The target is a beta-lactamase hydrolase-like protein phosphatase-like domain-containing protein from Gammaproteobacteria.

Target sequence: MLNDHPINVPNLCSPNPDTLACGLPSEQDLKDAAQKGIKTVINLCPVEETPPSEPEAVAQLGMTYINIPIRGPQDLTRDAAKQLAEIMDDCSNHPVLIHCRSANRVGALITLKEYWHEGKSQEEALAVGRRSGLTMLEQGVIEIMRQQPA

Starting minibinder sequence: MKKFSSDERIEIFFLFELLFELFQDEGGGDESKFEKAFYKALDSGEINISDFDNLENVFEKFKKFKKNQ

Folding the sequences together gives this model.
């Protein structure tokens, strides 16, 4: 019987069967992800926070690499959430691994995607975000949703 | 204690998380103690809420402040 957490990444979460959310993966974690059938790696870290080898490592393993950089709250925008929604709505990209450094930015952007673009209430969107790594950024996300209703 | 606007609160939550990530990279510690030091550093003006392009510099200022507490 296989282990439910086969990749040793920080703060690993699985909000649904086709999605892993986590902190910063090592090169071995990327290899493990490829072996488990992950097709797309979505990195929310800016380039300066990203291991320099990551984009090439992802490509060499046969996975698609996409960067949606979230450096600060100004990058948690409707357009960034829409970009994430479009990538995740394309079944050919699945399964996906979405990461930042602690999964917190992942949970934040997923919350906003669910709220702005998937028709979820604030409470339902936050529930999805919590399953996707949202912890310390939750209050900031609540304030963003309050300022920018769906 | 200083009152923060809605936009400033969003920035504070982000700065808290990003500095906490760097703190964890160096071995971490008690989150509650980190939070107290963070808000003291913010209240004193030692760190500021707006420079996400210079996060490592902000973190070094925070570490110096925290060490002196």
């Amino acid at each position: 019987m296989l282990n439910d957490h086969p990749i040793n990444v920080p703060n690993l979460c699985s909000p649904n069967p086709d999605t892993l959310a986590c902190g910063l993966p090592s090169e071995q974690d990327l290899k493990d992800a490829a072996q488990k059938g992950i097709k797309t790696v979505i990195n929310l870290c800016p380039v300066e926070e990203t291991p320099p080898s990551e984009p090439e490592a992802v490509a060499q393993l046969g996975m698609t690499y996409i960067n949606i950089p979230i450096r600060g709250p100004q990058d948690l925008t409707r357009d960034a959430a829409k970009q994430l929604a479009e990538i995740m709505d394309d079944c050919s990209n699945h399964p996906v691994l979405i990461h930042c450094r602690s999964a917190n930015r992942v949970g934040a952007l997923i919350t906003l995607k669910e709220y702005w673009h998937e028709g979820k209430s604030q409470e339902e969107a936050l529930a999805v975000g919590r399953r996707s790594g949202l912890t310390m950024l939750e209050q900031g996300v609540i304030e963003i949703m309050r300022q920018q209703p769906a | 204690m200083k009152k923060f606007s809605s936009d400033e609160r969003i920035e504070i939550f982000f700065l808290f998380e990003l500095l906490f990530e760097l703190f964890q990279d160096e071995g971490g510690g008690d989150e509650s103690k980190f939070e107290k030091a963070f808000y003291k550093a913010l209240d004193s003006g030692e760190i500021n809420i707006s420079d996400f392009d210079n996060l490592e510099n902000v973190f070094e200022k925070f570490k110096k402040f925290k060490k002196n507490q």

All structures and changes in binding described here are computational predictions, not measurements.

## Round 1

Binder aspartate 25 is mutated to proline and aspartate 53 to glutamate. The aspartates form salt bridges with target Arg101 and Arg71, respectively. Predicted binding is much weaker, and the starting design remains the running best. No reliable complex emerges. Proline may disrupt the binder's first helix, but its effect cannot be separated from that of the longer acid at position 53.

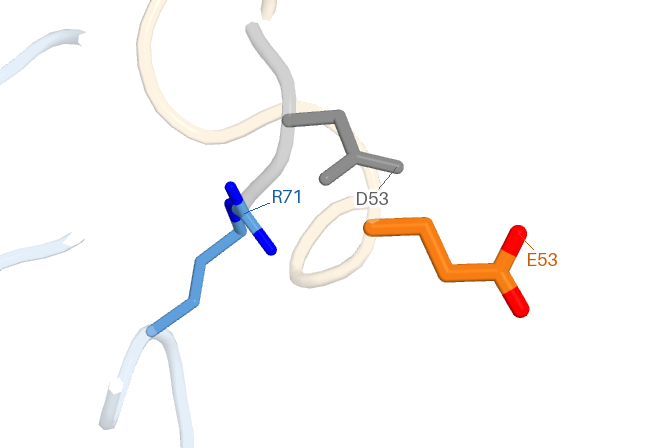
Binder aspartate 53 to glutamate beside target Arg71, with the old side chain gray, the new one orange and the target blue. Each close-up shows one of several predicted models, with close polar atoms joined by dashes; the text goes by what most predictions agree on, which may be fewer bonds.

## Round 2

The binder mutations are phenylalanine 13 to histidine, glutamate 17 to tryptophan and phenylalanine 20 to tryptophan. Phe13 rests on target Gln139 and Gly140, and Phe20 on target Met136. Glu17 hydrogen-bonds to target Ser102 and Asn104 and lies against Met136 and Leu137. The calculation strongly disfavors the combination. The binder cannot be placed with confidence, possibly because tryptophan is too bulky for the space around position 17.

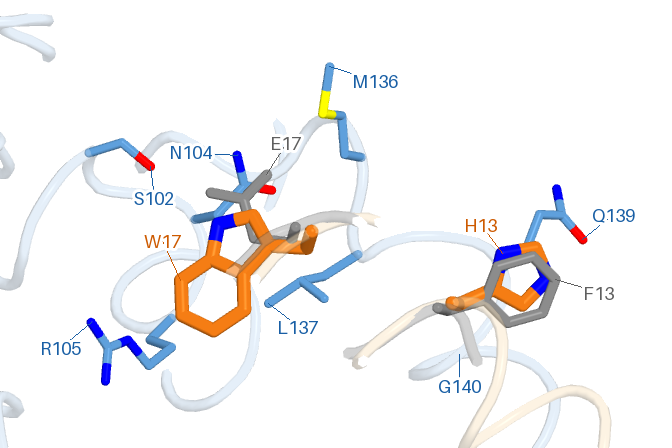
Binder glutamate 17 to tryptophan and phenylalanine 13 to histidine, near target Asn104, Met136, Leu137 and Gln139.

## Round 3

This round changes binder serine 6 to tyrosine, glutamate 17 to aspartate and leucine 18 to methionine. Ser6 hydrogen-bonds to target Arg146, Glu17 to target Ser102 and Asn104, and Leu18 touches target Arg105. Predicted affinity falls sharply. With no dependable binding mode, the cause is uncertain, although the shorter aspartate may keep the cost of burying a charge while reaching fewer partners.

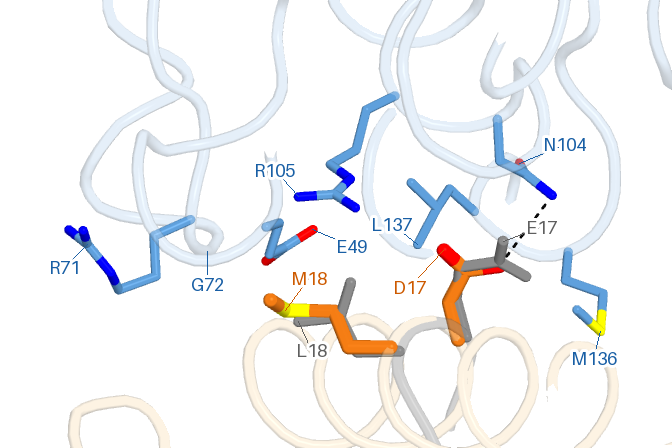
Binder glutamate 17 to aspartate and leucine 18 to methionine, near target Asn104, Arg105, Met136 and Leu137.

## Round 4

Binder phenylalanine 13, which lies on target Gln139 and Gly140, is mutated to tyrosine, and phenylalanine 20, on target Met136, to tryptophan. Predicted binding is stronger, and both mutations enter the running best. The new rings keep the same partners, while binder Ser6 gains a hydrogen bond to target Gln147. Tryptophan may cover the methionine more fully, and tyrosine may suit the polar surroundings of the glutamine, but neither can be credited alone. The result also suggests that Trp20 is not the main liability in round 2.

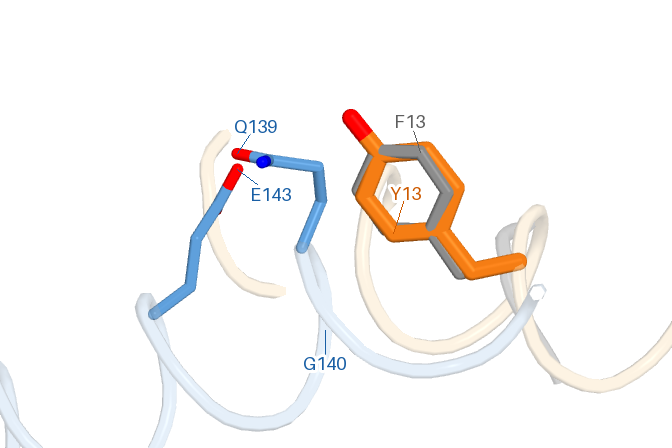
Binder phenylalanine 13 to tyrosine, with target Gln139, Gly140 and Glu143.

## Round 5

The mutations are binder phenylalanine 14 to tryptophan, serine 44 to leucine and glutamate 46 to serine. Phe14 sits in a pocket formed by target Ile70, Gly72, Pro73, Leu76, Arg105 and Leu137, while the other two make no lasting target contact. Predicted affinity falls far below that of the running best. The complex is no longer well defined, perhaps because the larger ring crowds this mostly nonpolar pocket.

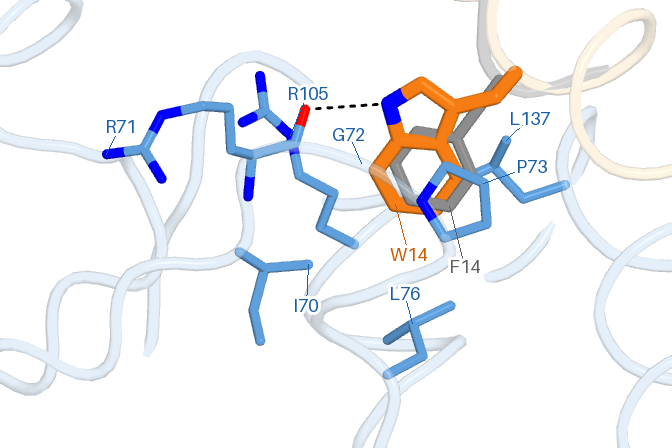
Binder phenylalanine 14 to tryptophan, among target Ile70, Pro73, Leu76, Arg105 and Leu137.

## Round 6

Binder phenylalanine 14 to tryptophan, in the pocket, and glutamate 46 to serine, outside the interface, are now tested with Ser44 intact. This pair is strongly disfavored by the calculation. Again no credible bound arrangement appears, so the loss does not require Leu44, and suspicion falls mainly on the tryptophan.

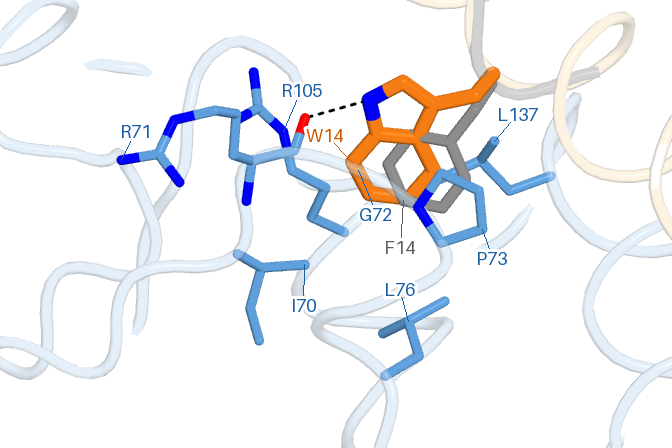
Binder phenylalanine 14 to tryptophan, beside target Ile70 through Pro73, Leu76 and Leu137.

## Round 7

Binder aspartate 7, hydrogen-bonded to target Gln147, is mutated to lysine, and leucine 18, against target Arg105, to methionine. Predicted binding is weaker than for the running best. Met18 still meets Arg105, but Lys7 only grazes Gln147. Binder Ser6 also loses its bond to Gln147, Phe14 its contact with target Arg105, and Asp53 its salt bridge to target Arg71. Loosening of the polar contacts at the start of the helix is a plausible cause, though methionine may contribute.

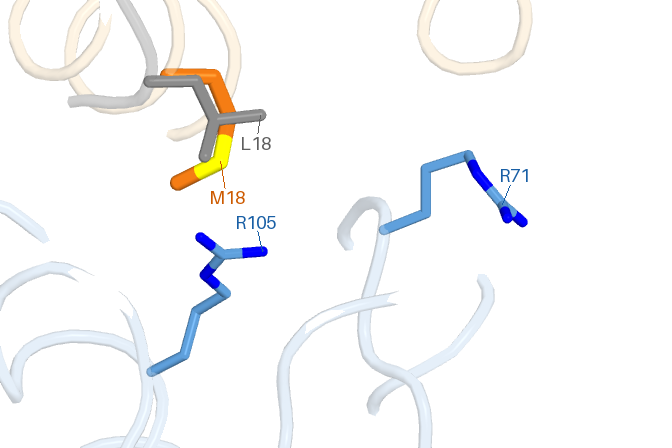
Binder leucine 18 to methionine, with target Arg71 and Arg105.

## Round 8

This variant changes binder glutamate 17 to methionine, glutamate 46 to serine and lysine 64 to glutamate. Only Glu17 steadily engages the target, hydrogen-bonding to Ser102 and touching Asn104, Met136 and Leu137. Predicted affinity rises, and all three mutations are carried forward.

Met17 gives up the hydrogen bond but retains the packing and extends it to target Arg105. Binder Phe14 now reaches target Arg71 and binder Glu21 bonds to the backbone of target Ser102, while binder Asp53 loses its salt bridge. A flexible, uncharged side chain probably suits target Met136 and Leu137 better than a carboxylate, although the other mutations may play a part. The tolerance of Ser46 here further implicates Trp14 in round 6.

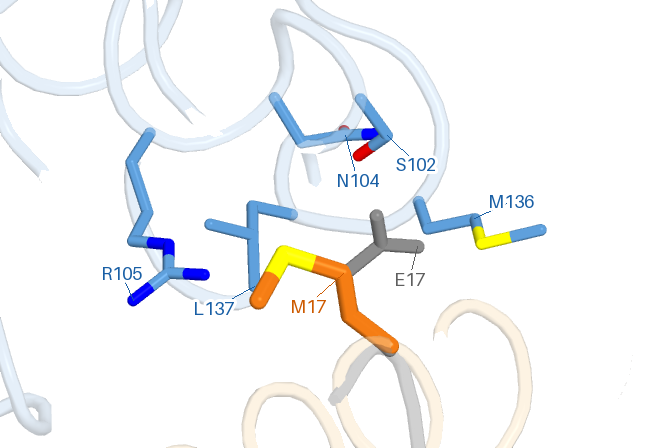
Binder glutamate 17 to methionine, with target Ser102, Asn104, Arg105, Met136 and Leu137.

## Round 9

Binder phenylalanine 14 is mutated to tryptophan, alanine 37 to valine and phenylalanine 65 to glutamate. Of these, only Phe14, in its pocket, has persistent target contacts. The calculation disfavors the variant. Trp14 keeps the same neighbors, but binder Ser6 loses its hydrogen bond to target Gln147, Arg9 its salt bridge to target Glu143, and Ile10 its contact with target Ile144. Ser6 now rests against Glu143. The larger ring may shift the start of the helix, and the other mutations could affect the binder's fold.

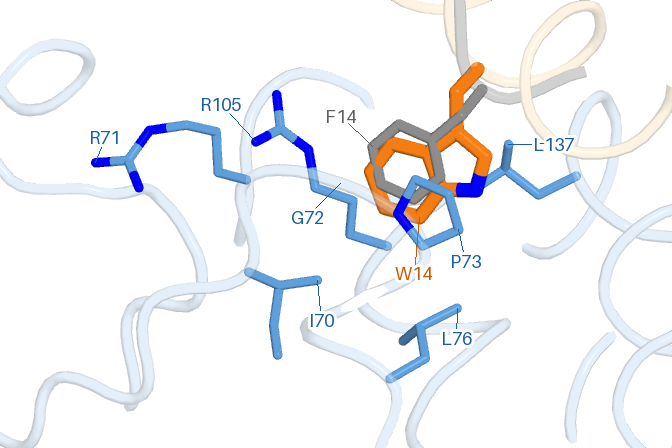
Binder phenylalanine 14 to tryptophan, surrounded by target residues including Arg71, Pro73, Leu76 and Leu137.

## Round 10

The binder changes are tyrosine 13 to tryptophan, phenylalanine 14 to arginine and phenylalanine 52 to tyrosine. Tyr13 covers target Gln139 and Gly140, Phe14 fills the pocket, and Phe52 brushes target Arg71. Predicted binding is far weaker. No trustworthy complex results. Arg14 is the likeliest cause, since it would bring a positive charge into a nonpolar site flanked by target Arg71 and Arg105.

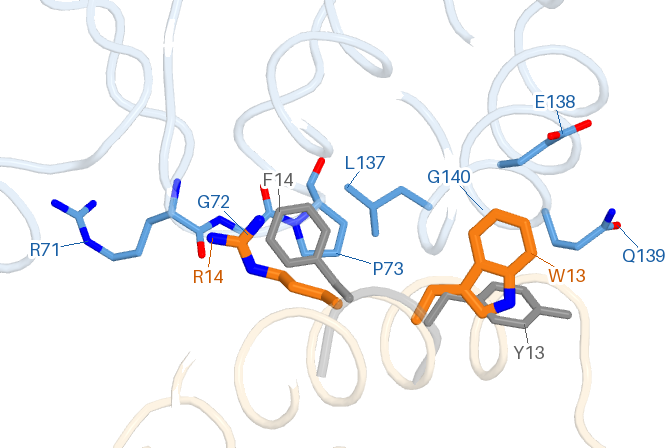
Binder tyrosine 13 to tryptophan and phenylalanine 14 to arginine, superimposed on the earlier design's pose near target Arg71, Pro73, Leu137 and Gln139.

## Round 11

Binder phenylalanine 14 to tryptophan, at the pocket, is paired with lysine 36 to glutamate, off the interface in the second helix. Relative to the running best, predicted affinity falls. The pocket contacts persist, but binder Ile10 again parts from target Ile144, consistent with a ring accommodated at its neighbor's expense.

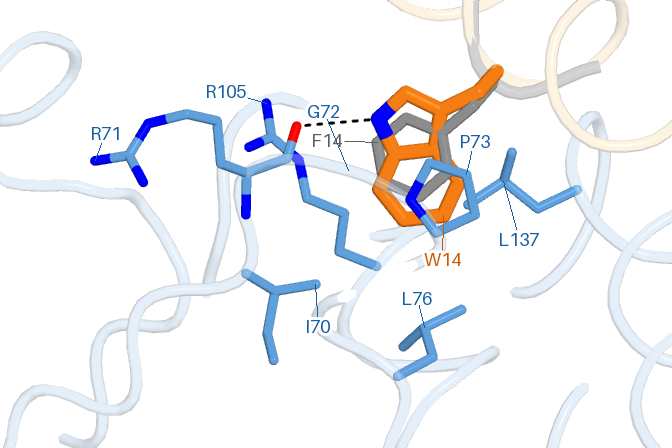
Binder phenylalanine 14 to tryptophan, shown with target Ile70, Gly72, Pro73 and Arg105.

## Round 12

Binder methionine 17 is mutated to aspartate, tryptophan 20 to tyrosine and aspartate 43 to lysine. Met17 lies against target Asn104, Arg105, Met136 and Leu137, Trp20 covers Met136, and Asp43 has no regular target partner. A large fall in predicted affinity follows.

Asp17 hydrogen-bonds to Asn104 but no longer reaches Arg105, and Tyr20 stays on Met136. Binder Glu21 loses its backbone bond to target Ser102, and Phe14 its contact with target Arg71. In exchange, binder Leu18 touches Arg105 and Asp53 pairs with Arg71. As in round 3, a short, charged residue at position 17 seems poorly suited, though the smaller ring at position 20 may also matter.

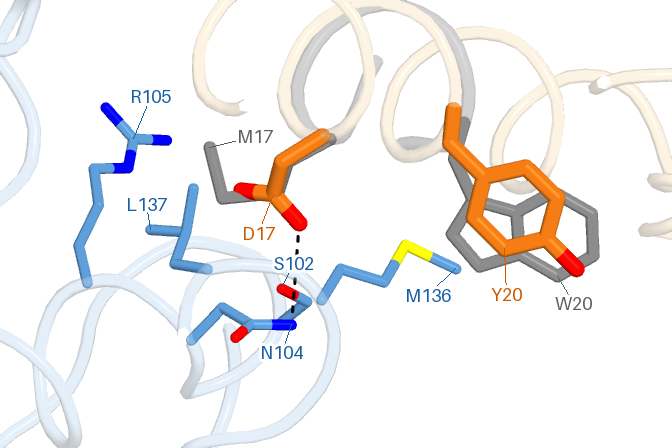
Binder methionine 17 to aspartate and tryptophan 20 to tyrosine, with target Ser102, Asn104, Arg105, Met136 and Leu137.

## Round 13

The mutations are binder serine 6 to lysine, tyrosine 13 to histidine and phenylalanine 16 to valine. Ser6 hydrogen-bonds to target Glu143 and Gln147, Tyr13 lies on target Gln139 and Gly140, and Phe16 on target Met136. The set is heavily disfavored by the calculation. His13 keeps its partners, but Lys6 and Val16 make only glancing contact with theirs. Lost hydrogen bonds and reduced coverage of Met136 probably outweigh a new bond between binder Glu31 and target Thr135.

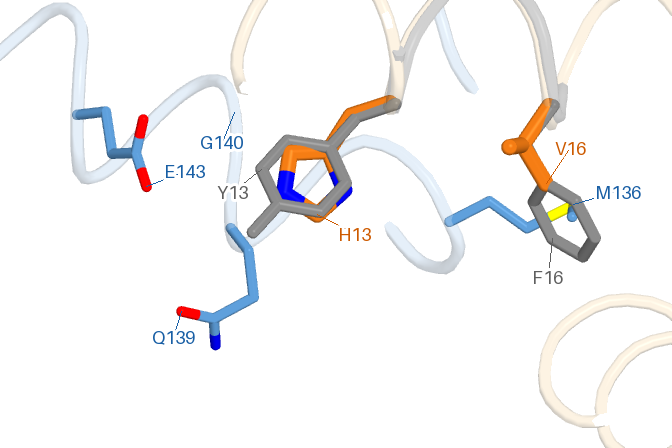
Binder tyrosine 13 to histidine and phenylalanine 16 to valine, with target Met136, Gln139, Gly140 and Glu143.

## Round 14

Binder asparagine 48 is mutated to proline and serine 50 to asparagine, both in a loop, and asparagine 57 to aspartate in the third helix. None has a sustained target contact. Predicted binding is stronger, and this variant becomes the running best. The new residues also stay off the target, and binder Phe14 loses contact with target Arg71, so the contacts do not explain the gain. Stiffening of the loop by proline is one possibility.

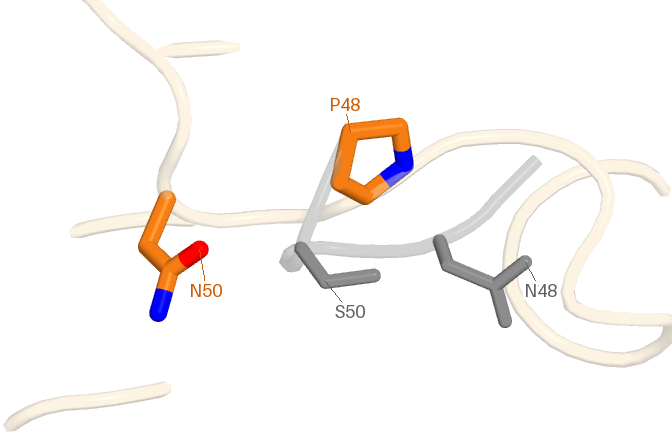
Binder asparagine 48 to proline and serine 50 to asparagine, with no target residue near enough to show.

## Round 15

This round changes binder aspartate 7 to asparagine, phenylalanine 14 to tryptophan and glutamate 60 to lysine. Asp7 hydrogen-bonds to target Gln147, Phe14 occupies the pocket, and Glu60 lies outside the interface. Predicted affinity falls. Asn7 preserves the bond and Trp14 adds contact with target Arg71. However, binder Ser6 trades its bond to Gln147 for packing against target Glu143, and binder Arg9 loses its salt bridge. The resemblance to round 9 suggests displacement by tryptophan.

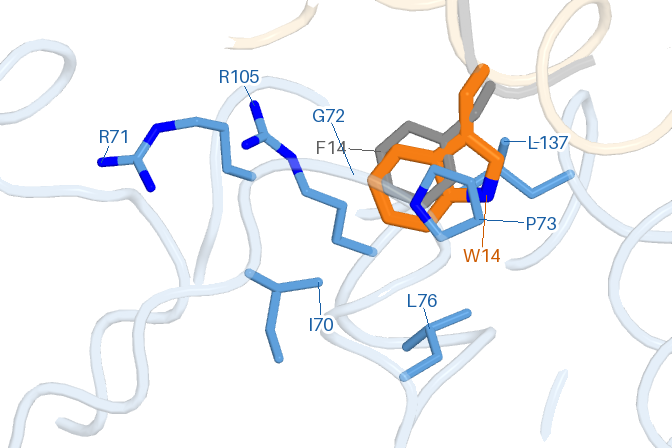
Binder phenylalanine 14 to tryptophan, near target Arg71, Pro73, Arg105 and Leu137.

## Round 16

Binder aspartate 7 to asparagine, at target Gln147, and phenylalanine 14 to tryptophan, at the pocket, are combined with Glu60 left in place. Predicted binding is much weaker than for the running best. The contacts change as in round 15, so those losses do not require Lys60. That lysine appears to soften the penalty, for reasons the contacts do not reveal.

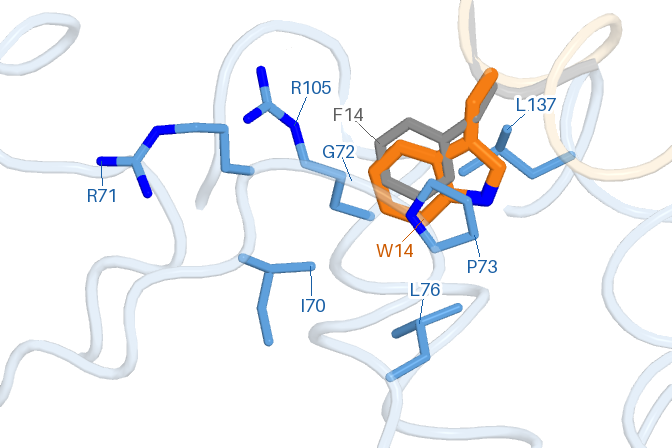
Binder phenylalanine 14 to tryptophan, alongside target Ile70, Arg71, Pro73 and Leu76.

## Final design and what the predictions favor

The best design overall comes from round 14 and also carries the mutations of rounds 4 and 8. Its interface is modelled with confidence, and its predicted binding is much stronger than that of the starting design.

Final sequence: MKKFSSDERIEIYFLFMLLWELFQDEGGGDESKFEKAFYKALDSGSIPINDFDNLEDVFEKFKEFKKNQ

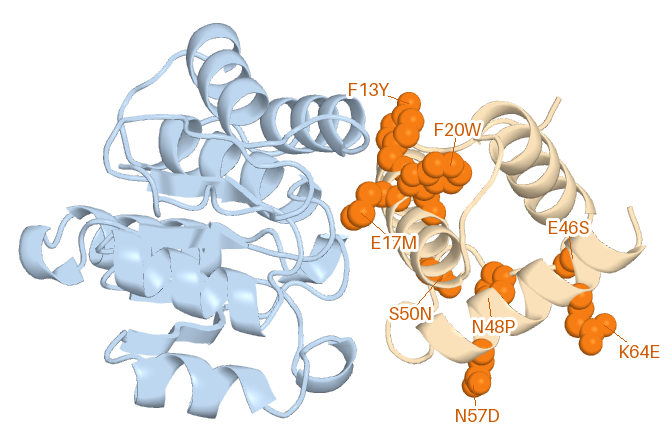
The final complex, with the target pale blue, the binder pale orange and side chains that differ from the start as orange spheres.

The predictions favor a binder whose first helix presents a nonpolar center with polar ends. At the center, binder Phe14 fills the pocket around target Pro73, Leu76 and Leu137, with binder Ile10 alongside. An uncharged, flexible methionine suits position 17, tyrosine at 13 covers target Gln139 and Gly140, and the aromatic Phe16 and Trp20 cover target Met136. From a loop, binder Phe52 adds packing against target Arg71 through Pro73.

At one end of the helix, binder Ser6, Asp7 and Arg9 supply hydrogen bonds and charge pairing to target Glu143 and Gln147. At the other, the acidic binder residues Glu21 and Asp25 pair with target Arg105 and Arg101.

The calculation disfavors every variant with tryptophan or arginine at binder position 14, aspartate or tryptophan at 17, histidine at 13, lysine at 6 or 7, valine at 16, methionine at 18, or proline at 25. Because the mutations come in groups, these individual preferences are inferences, and the best supported is to keep phenylalanine rather than tryptophan at position 14.